Substitutions in a nanobody designed against a bacterial cytotoxin

The target was a bacterial cytotoxin with the sequence: MNFLETPRFKRAYKSLPEEAKERVKTSLRMLAVNPKHPSLHVKKIKGARDIWEARAGLDYRVTFQIVRDYFILRNVGHHDPTLRNP

The starting nanobody, numbered sequentially rather than by antibody convention, was: EVQLVESGGGVVQPGGSLRLSCAASGFSLSNYSLEWVRQAPGKGPEWVSSILSVVFLELYADSVKGRFTISRDNSKNTLYLQMNSLRPEDTALYYCARGGYSSGDYYPYIFDYSSQGTLVTVSS

In silico complex, binder last:
């Protein structure tokens, strides 16, 4: 599976603490290999137009859409703000 | 004005190696996700490898993992694909592409510019 980084995702990722960046990078690597990996807790966000979330460590989430063979990375950050604006 | 020009294709025996280059003009490679795609005779396009711009991940299709290495040299504005342990099934037209996103509110084109392609033939 491949990724595409949106401008919003790029900005959100750049603003993360360095430790959080590494956790996100690890989770994205796992997502690319096995989206069903249990530590990712991949699930669809209710009411969104096929927007999904994955866990990136305890407090962080990444949101994405799936288009063909691509994960379109939308947002990243702490749980509540990220899921409020997925 | 945006252009991607690839080179390095050719004929090689199974087990051999080739290095493909993709030189970019009109934009900086460091600002975009980039990918290599191949198309074998009689088949559709197959994604081979990508490198992300911000997260700095290199990703590979299962069929090439461990044999191919994607890299870029920002000072030369050039993307590379090192292909080792080549097999006959790697025979294809290889081209590079730039990841694109035209709008945050709409499903974008996955890529907006691509090169014409360089033929790699692995003959036994």
């Amino acid at each position: 599976m491949n990724f595409l980084e949106t401008p919003r995702f790029k900005r959100a990722y750049k603003s993360l603490p360095e430790e959080a960046k590494e956790r996100v990078k690890t989770s994205l690597r796992m997502l690319a290999v096995n989206p069903k990996h249990p530590s990712l807790h991949v699930k669809k966000i209710k009411g969104a137009r096929d927007i999904w979330e994955a866990r990136a460590g305890l407090d962080y989430r990444v949101t994405f859409q799936i288009v063909r063979d691509y994960f379109i990375l939308r947002n990243v950050g702490h749980h509540d703000p990220t899921l409020r604006n997925p | 004005e945006v252009q991607l020009v690839e080179s390095g294709g050719g004929v090689v025996q199974p087990g051999g190696s080739l290095r493909l280059s993709c030189a970019a003009s009109g934009f900086s490679l460091s600002n975009y996700s980039l990918e290599w795609v191949r198309q074998a005779p009689g088949k559709g396009p197959e994604w081979v490898s990508s490198i992300l711009s911000v997260v700095f991940l290199e990703l590979y299709a299962d069929s090439v993992k461990g044999r191919f290495t994607i890299s870029r040299d920002n000072s030369k504005n050039t993307l590379y694909l090192q292909m080792n342990s080549l097999r006959p099934e790697d025979t294809a037209l290889y081209y590079c592409a730039r990841g694109g996103y035209s709008s945050g509110d709409y499903y974008p084109y996955i890529f907006d510019y691509s090169s014409q392609g360089t033929l790699v033939t692995v003959s036994s």

All structures and effects on binding were computed, not measured.

The first candidate combined S53Y, V54R and Y107T. Binder Ser53 and Val54 had hydrogen-bonded to target Glu5, with Val54 also against target Lys10, Tyr13 and Lys14, while binder Tyr107 had met target Gln65 and Val67. Relative to the parent sequence, the best design at each stage, predicted affinity was sharply lowered. No reliable binding geometry emerged; arginine may have been repelled by the two lysines.

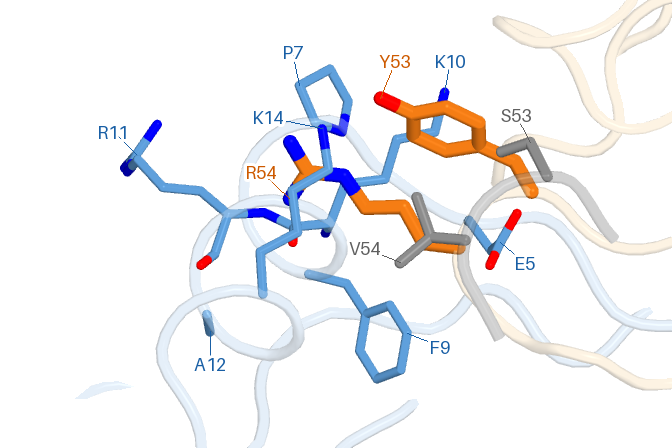
V54R and S53Y are overlaid on the parent pose near target Glu5, Lys10 and Lys14, with old side chains gray, new ones orange and target residues blue. In every panel, a dashed line is a polar contact in that particular model; the text follows the consensus of the predictions, so the two can differ.

S53W and V55E replaced two binder residues bonded to target Glu5, the valine also lying against target Phe9, Tyr13, Lys25 and Leu28. Predicted binding moved steeply downward. The complex could not be modelled confidently, perhaps because a carboxylate suited this largely nonpolar pocket poorly.

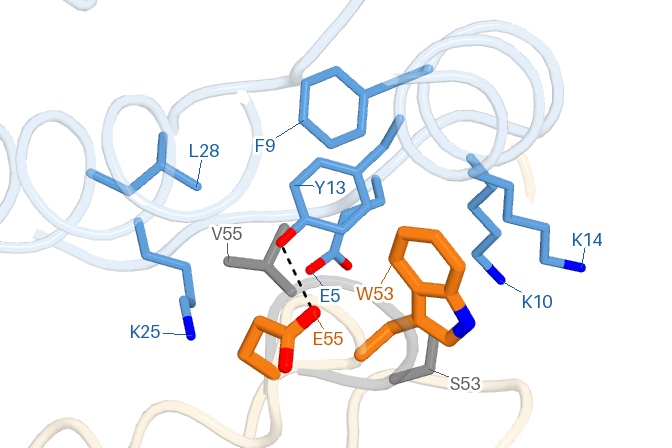
V55E and S53W are shown with target Glu5, Phe9, Tyr13 and Leu28.

E35R, L52W and I110F altered, respectively, a hydrogen-bond partner of target Asn2 and Tyr70, a leucine against target Phe3 and Glu5, and an isoleucine against target Tyr70. This candidate was predicted to perform far worse than the parent sequence. Its placement was uncertain, with charge reversal and added bulk both plausible causes.

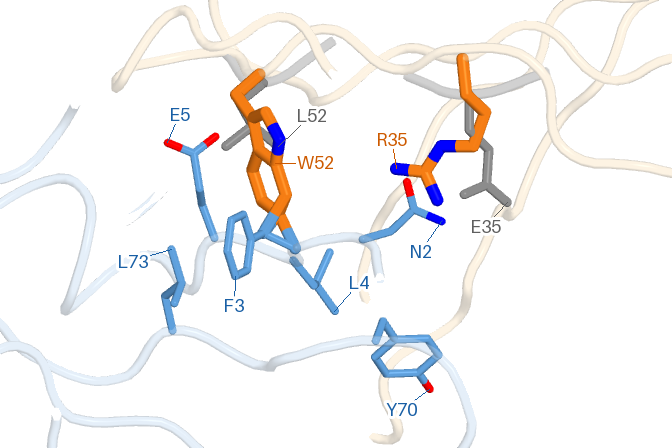
L52W and E35R appear beside target Asn2, Phe3 and Tyr70.

V54R and V55I changed adjacent valines whose backbones bonded to target Glu5 and whose side chains met target Tyr13. The pair was a severe downgrade to predicted binding. No dependable pose remained. Suspicion again fell on the arginine, although isoleucine might also have crowded its pocket.

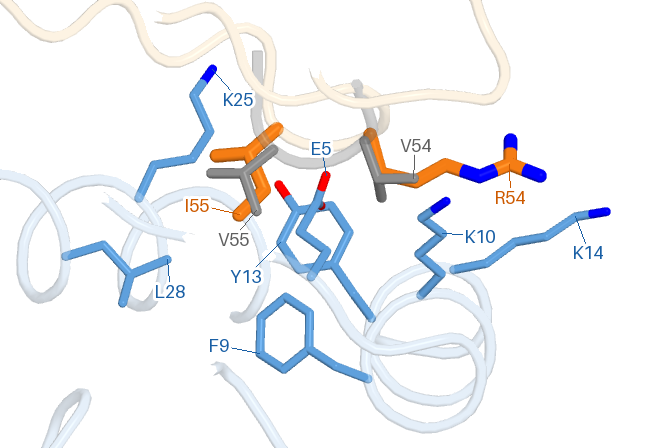
V55I and V54R are drawn with target Glu5, Tyr13 and Lys14.

In the candidate carrying L52M, S53Y and Y109L, the original residues had respectively touched target Phe3 and Glu5, bonded to Glu5, and grazed target Leu4. Computed affinity was lower than the parent's. Binder Met52 and Leu109 kept comparable contacts. Binder Tyr53 reached target Lys10 and bonded to target Lys14, but serine's side-chain bond to Glu5 disappeared, as did the bond from binder Asn31 to Lys10. These losses may have outweighed the gains.

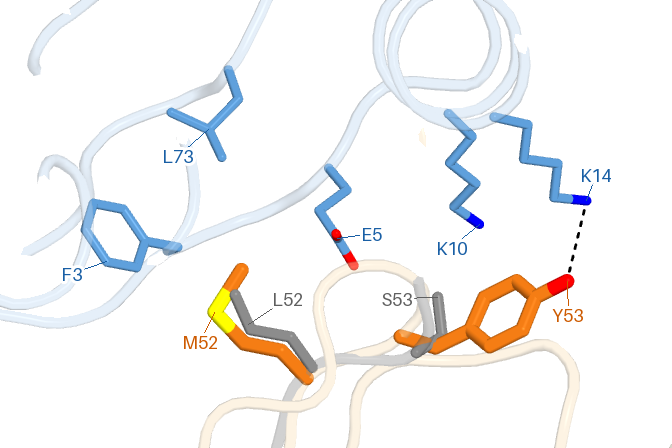
L52M and S53Y are shown near target Phe3, Glu5, Lys10 and Lys14.

Next came L57N and P108A. Binder Leu57 had rested on target Phe3, Lys25, Leu28 and Arg29, whereas the proline had no consistent partner. Predicted affinity was greatly lowered. No trustworthy pose was found; a polar amide probably suited the leucine's patch poorly, though removing proline could also have loosened its loop.

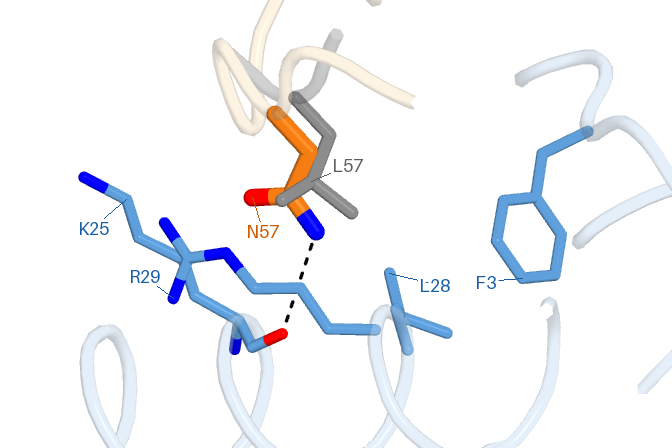
L57N appears with target Phe3, Lys25, Leu28 and Arg29.

L57F alone replaced the same leucine on that patch. The predicted direction of binding was downward. Phenylalanine retained target Phe3, Leu28 and Arg29 but lost Lys25, suggesting that shape mattered here as well as hydrophobicity.

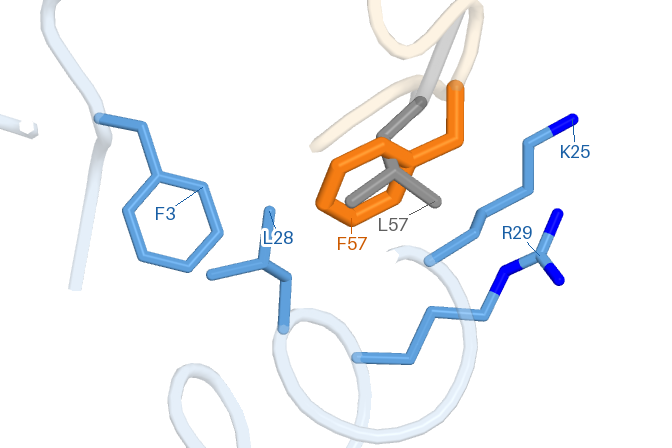
L57F is drawn against target Phe3, Lys25, Leu28 and Arg29.

V55T and I110L changed the valine among target Phe9, Tyr13, Lys25 and Leu28, and the isoleucine on target Tyr70. This candidate performed better in the prediction and became the parent sequence. Binder Thr55 lost Leu28 but added a side-chain hydrogen bond to target Glu5 alongside its backbone bond, while binder Leu110 reached target Leu4 as well as Tyr70. Threonine offers a hydroxyl within a valine-like shape, which plausibly suited the site, although either substitution could have supplied the gain.

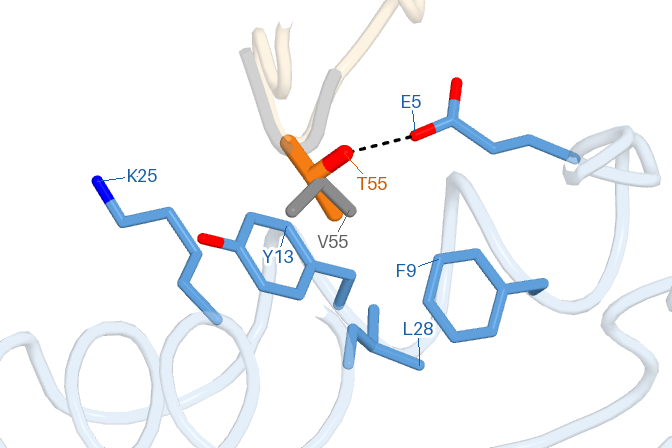
V55T is shown among target Glu5, Phe9, Tyr13 and Lys25.

S103D and Y107P replaced a serine with no regular contact and a tyrosine then lying on target Thr6. Together they were roughly neutral for predicted binding, and neither was retained. Binder Asp103 touched target Pro7 and Arg8, bonded to the latter's backbone and formed a salt bridge with target Arg11. Binder Pro107 made no stable contact, a loss that may have cancelled these gains.

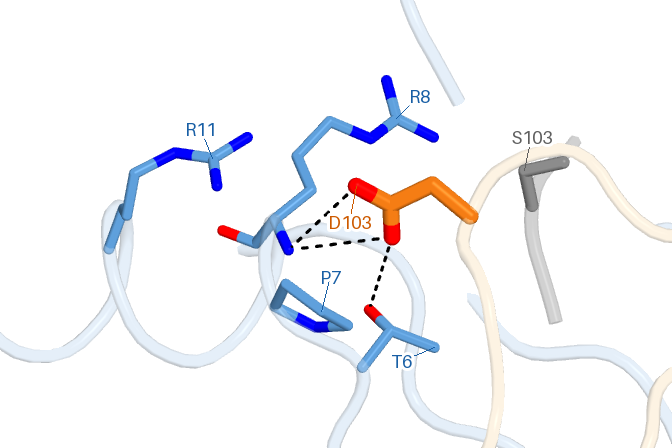
S103D appears beside target Pro7, Arg8 and Arg11.

L52R, G100I and D105Q affected the leucine on target Phe3 and Glu5, a glycine without a steady partner, and an aspartate brushing target Gln65. Computed affinity was far lower than the parent's. The binder could not be placed reliably, possibly because arginine brought charge into a packed site or replacing glycine strained its loop.

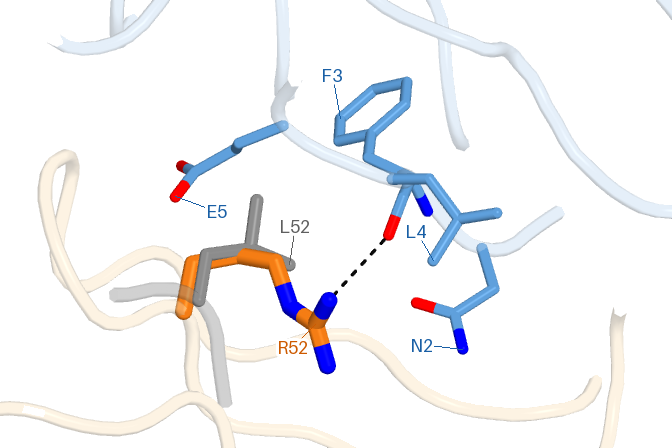
L52R is drawn with target Phe3, Leu4 and Glu5.

Y106T changed a tyrosine that made no lasting contact with the target. Predicted affinity was neither appreciably raised nor lowered, and the parent sequence was kept. Threonine likewise found no partner, so the position probably contributed little.

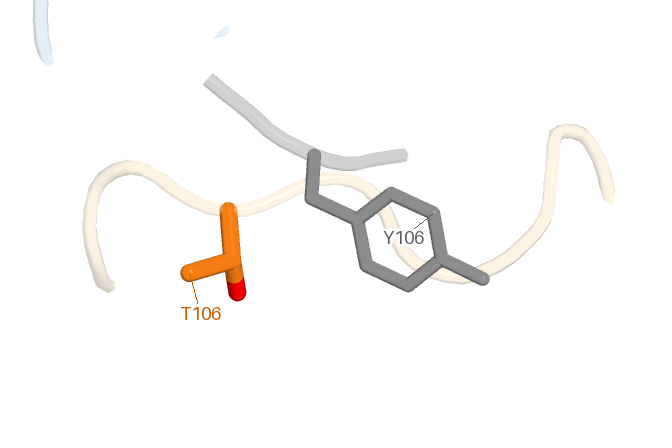
Y106T is shown with the earlier binder overlaid on the new pose and no target residue close enough to draw.

L52I and L110F replaced one leucine on target Phe3 and Glu5 and another on target Leu4 and Tyr70. Predicted binding shifted strongly downward. Binder Ile52 kept both partners, while binder Phe110 exchanged Tyr70 for target Ile72. These modest changes did not explain so large a loss.

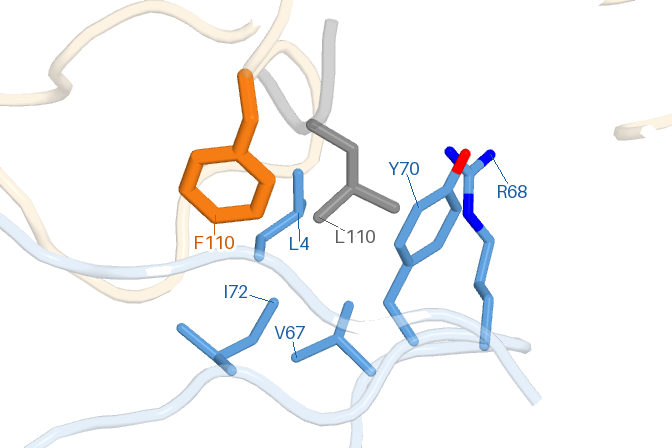
L110F appears among target Leu4, Tyr70 and Ile72.

L52T and V54E changed the leucine on target Phe3 and Glu5 and the valine against target Lys10, Tyr13 and Lys14. The candidate was predicted to perform worse than the parent sequence. Both positions kept their partners, but binder Trp47 lost target Met1. The glutamate formed no salt bridge with either lysine, so hydrophobic surface may have been surrendered without compensation.

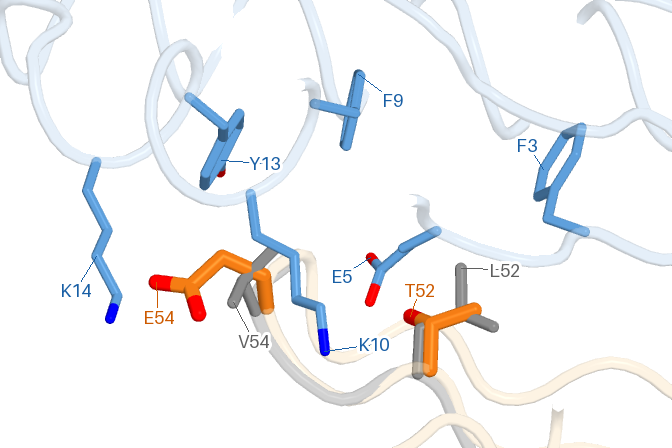
V54E and L52T are shown with target Phe3, Lys10, Tyr13 and Lys14.

S53W, L57W and Y101F replaced a serine bonded to target Glu5 and Lys10, the leucine on the patch around target Leu28, and a tyrosine on target Thr6 and Pro7. They amounted to a major downgrade in predicted binding. No convincing complex resulted, perhaps because the two tryptophans were too bulky.

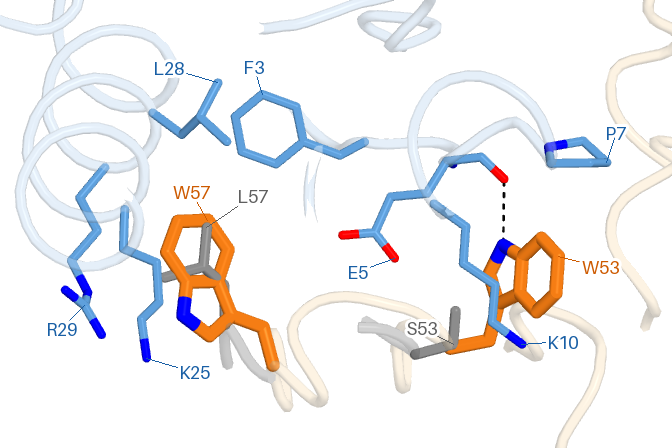
L57W and S53W are drawn near target Phe3, Glu5, Lys10 and Leu28.

S33N, F56G and Y101D changed a serine by then only grazing target Leu4 and Glu5, a phenylalanine without stable contacts, and the tyrosine on target Thr6 and Pro7. Computed affinity was higher, and all three entered the parent sequence. Binder Asn33 settled against Leu4 and Glu5 and bonded to the latter's backbone. Binder Gly56 remained unengaged, and binder Asp101 merely brushed Pro7. Asparagine's longer reach offered a likely explanation, though its effect was not isolated.

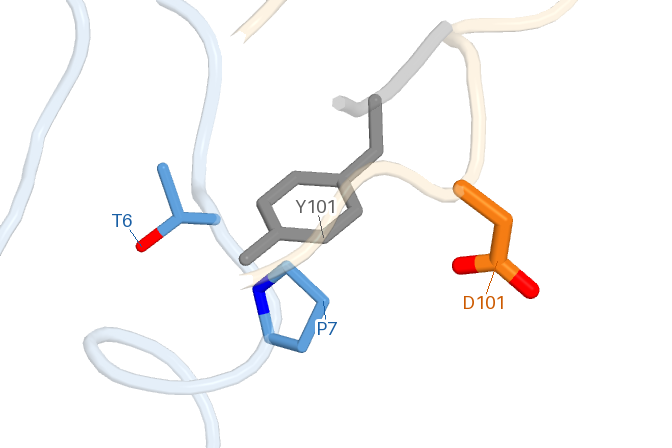
Y101D appears beside target Thr6 and Pro7.

S53K, Y107F and F111D followed. The serine's backbone had bonded to target Glu5, the tyrosine had lain against target Leu4, Thr6 and Ile72, and the phenylalanine against target Tyr70. Predicted affinity was drastically lowered. The pose was unresolved; lysine may have been repelled by target Lys10, and aspartate could not supply aromatic packing.

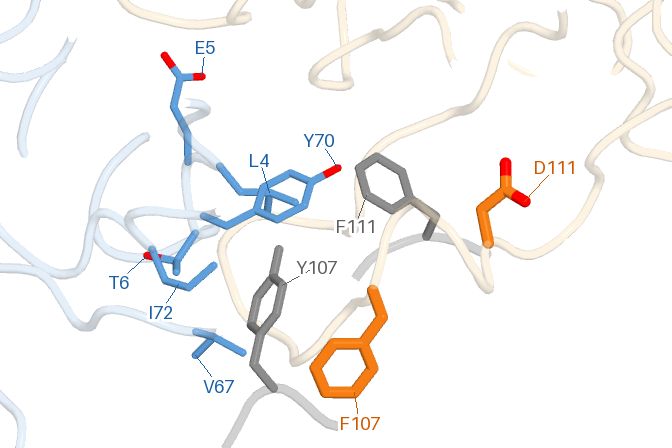
Y107F and F111D are overlaid on the parent pose near target Leu4, Tyr70 and Ile72.

S103D was then made alone, at a serine that still lacked a steady partner. Predicted binding moved upward, and the substitution was kept. The aspartate again touched target Pro7 and Arg8, bonded to the Arg8 backbone and paired with target Arg11. Charge complementarity probably drove the gain. Y107P may have masked it earlier, although the parent sequence had also changed.

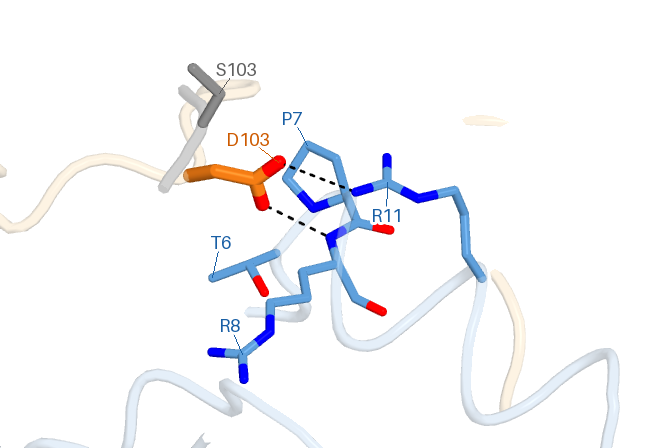
S103D is shown with target Thr6, Pro7, Arg8 and Arg11.

L57P replaced the leucine resting on target Phe3, Leu28 and Arg29. This candidate performed far worse than the parent sequence in the prediction. No credible pose was obtained; proline lacks leucine's reach and may also have distorted the backbone.

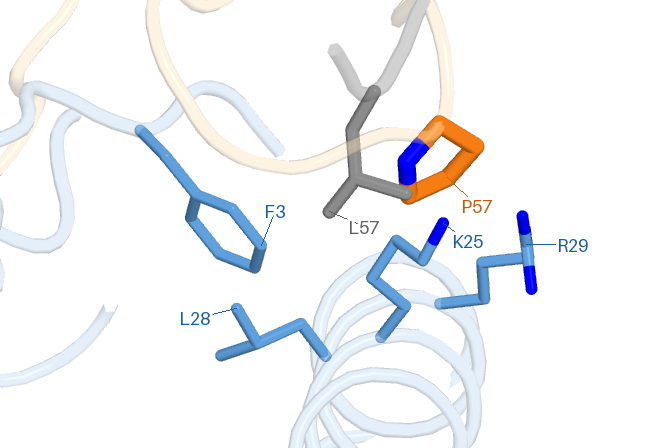
L57P is overlaid on the parent pose beside target Phe3, Leu28 and Arg29.

The best design overall carried S33N, V55T, F56G, Y101D, S103D and I110L. It had a confidently modelled interface and was predicted to bind far better than the starting nanobody. Its sequence was: EVQLVESGGGVVQPGGSLRLSCAASGFSLSNYNLEWVRQAPGKGPEWVSSILSVTGLELYADSVKGRFTISRDNSKNTLYLQMNSLRPEDTALYYCARGGDSDGDYYPYLFDYSSQGTLVTVSS

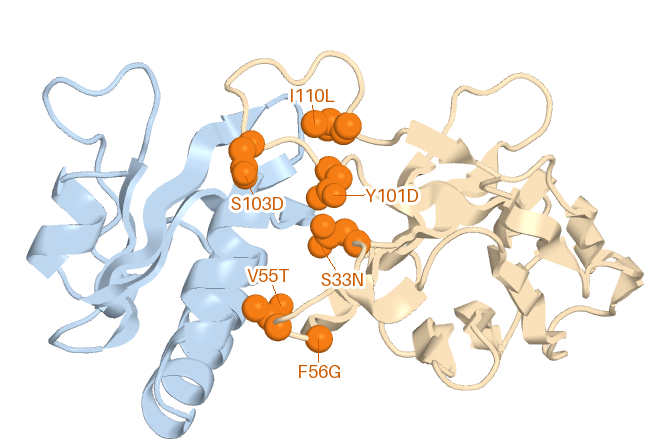
The final complex is shown with the target pale blue, the binder pale orange and the substituted side chains as orange spheres.

Taken together, the predictions favored a binder that surrounded target Glu5 with hydrogen bonds, from the backbone of binder residues 53 to 55 and from compact polar side chains at Asn33 and Thr55. Binder Glu35 and Ser50 supplied further bonds to target Asn2. Around these, moderately sized aliphatic residues were preferred: binder Leu52 and Leu57 on target Phe3, binder Val54 on target Tyr13, and binder Leu110, alongside aromatic Phe111, on target Tyr70. Acidic residues in the binder's long loop complemented nearby basic residues, with Asp101, Asp103 and Asp105 finally pairing with target Lys10, Arg11 and Arg74, respectively, although only Asp103 was tested alone.

The predictions disfavored every replacement tried for binder Leu57. Candidates also fared poorly when they replaced binder Leu52, enlarged Ser53, put a charge at position 54 or 55, or placed phenylalanine at 110, though these changes always came with others and their individual costs remained uncertain.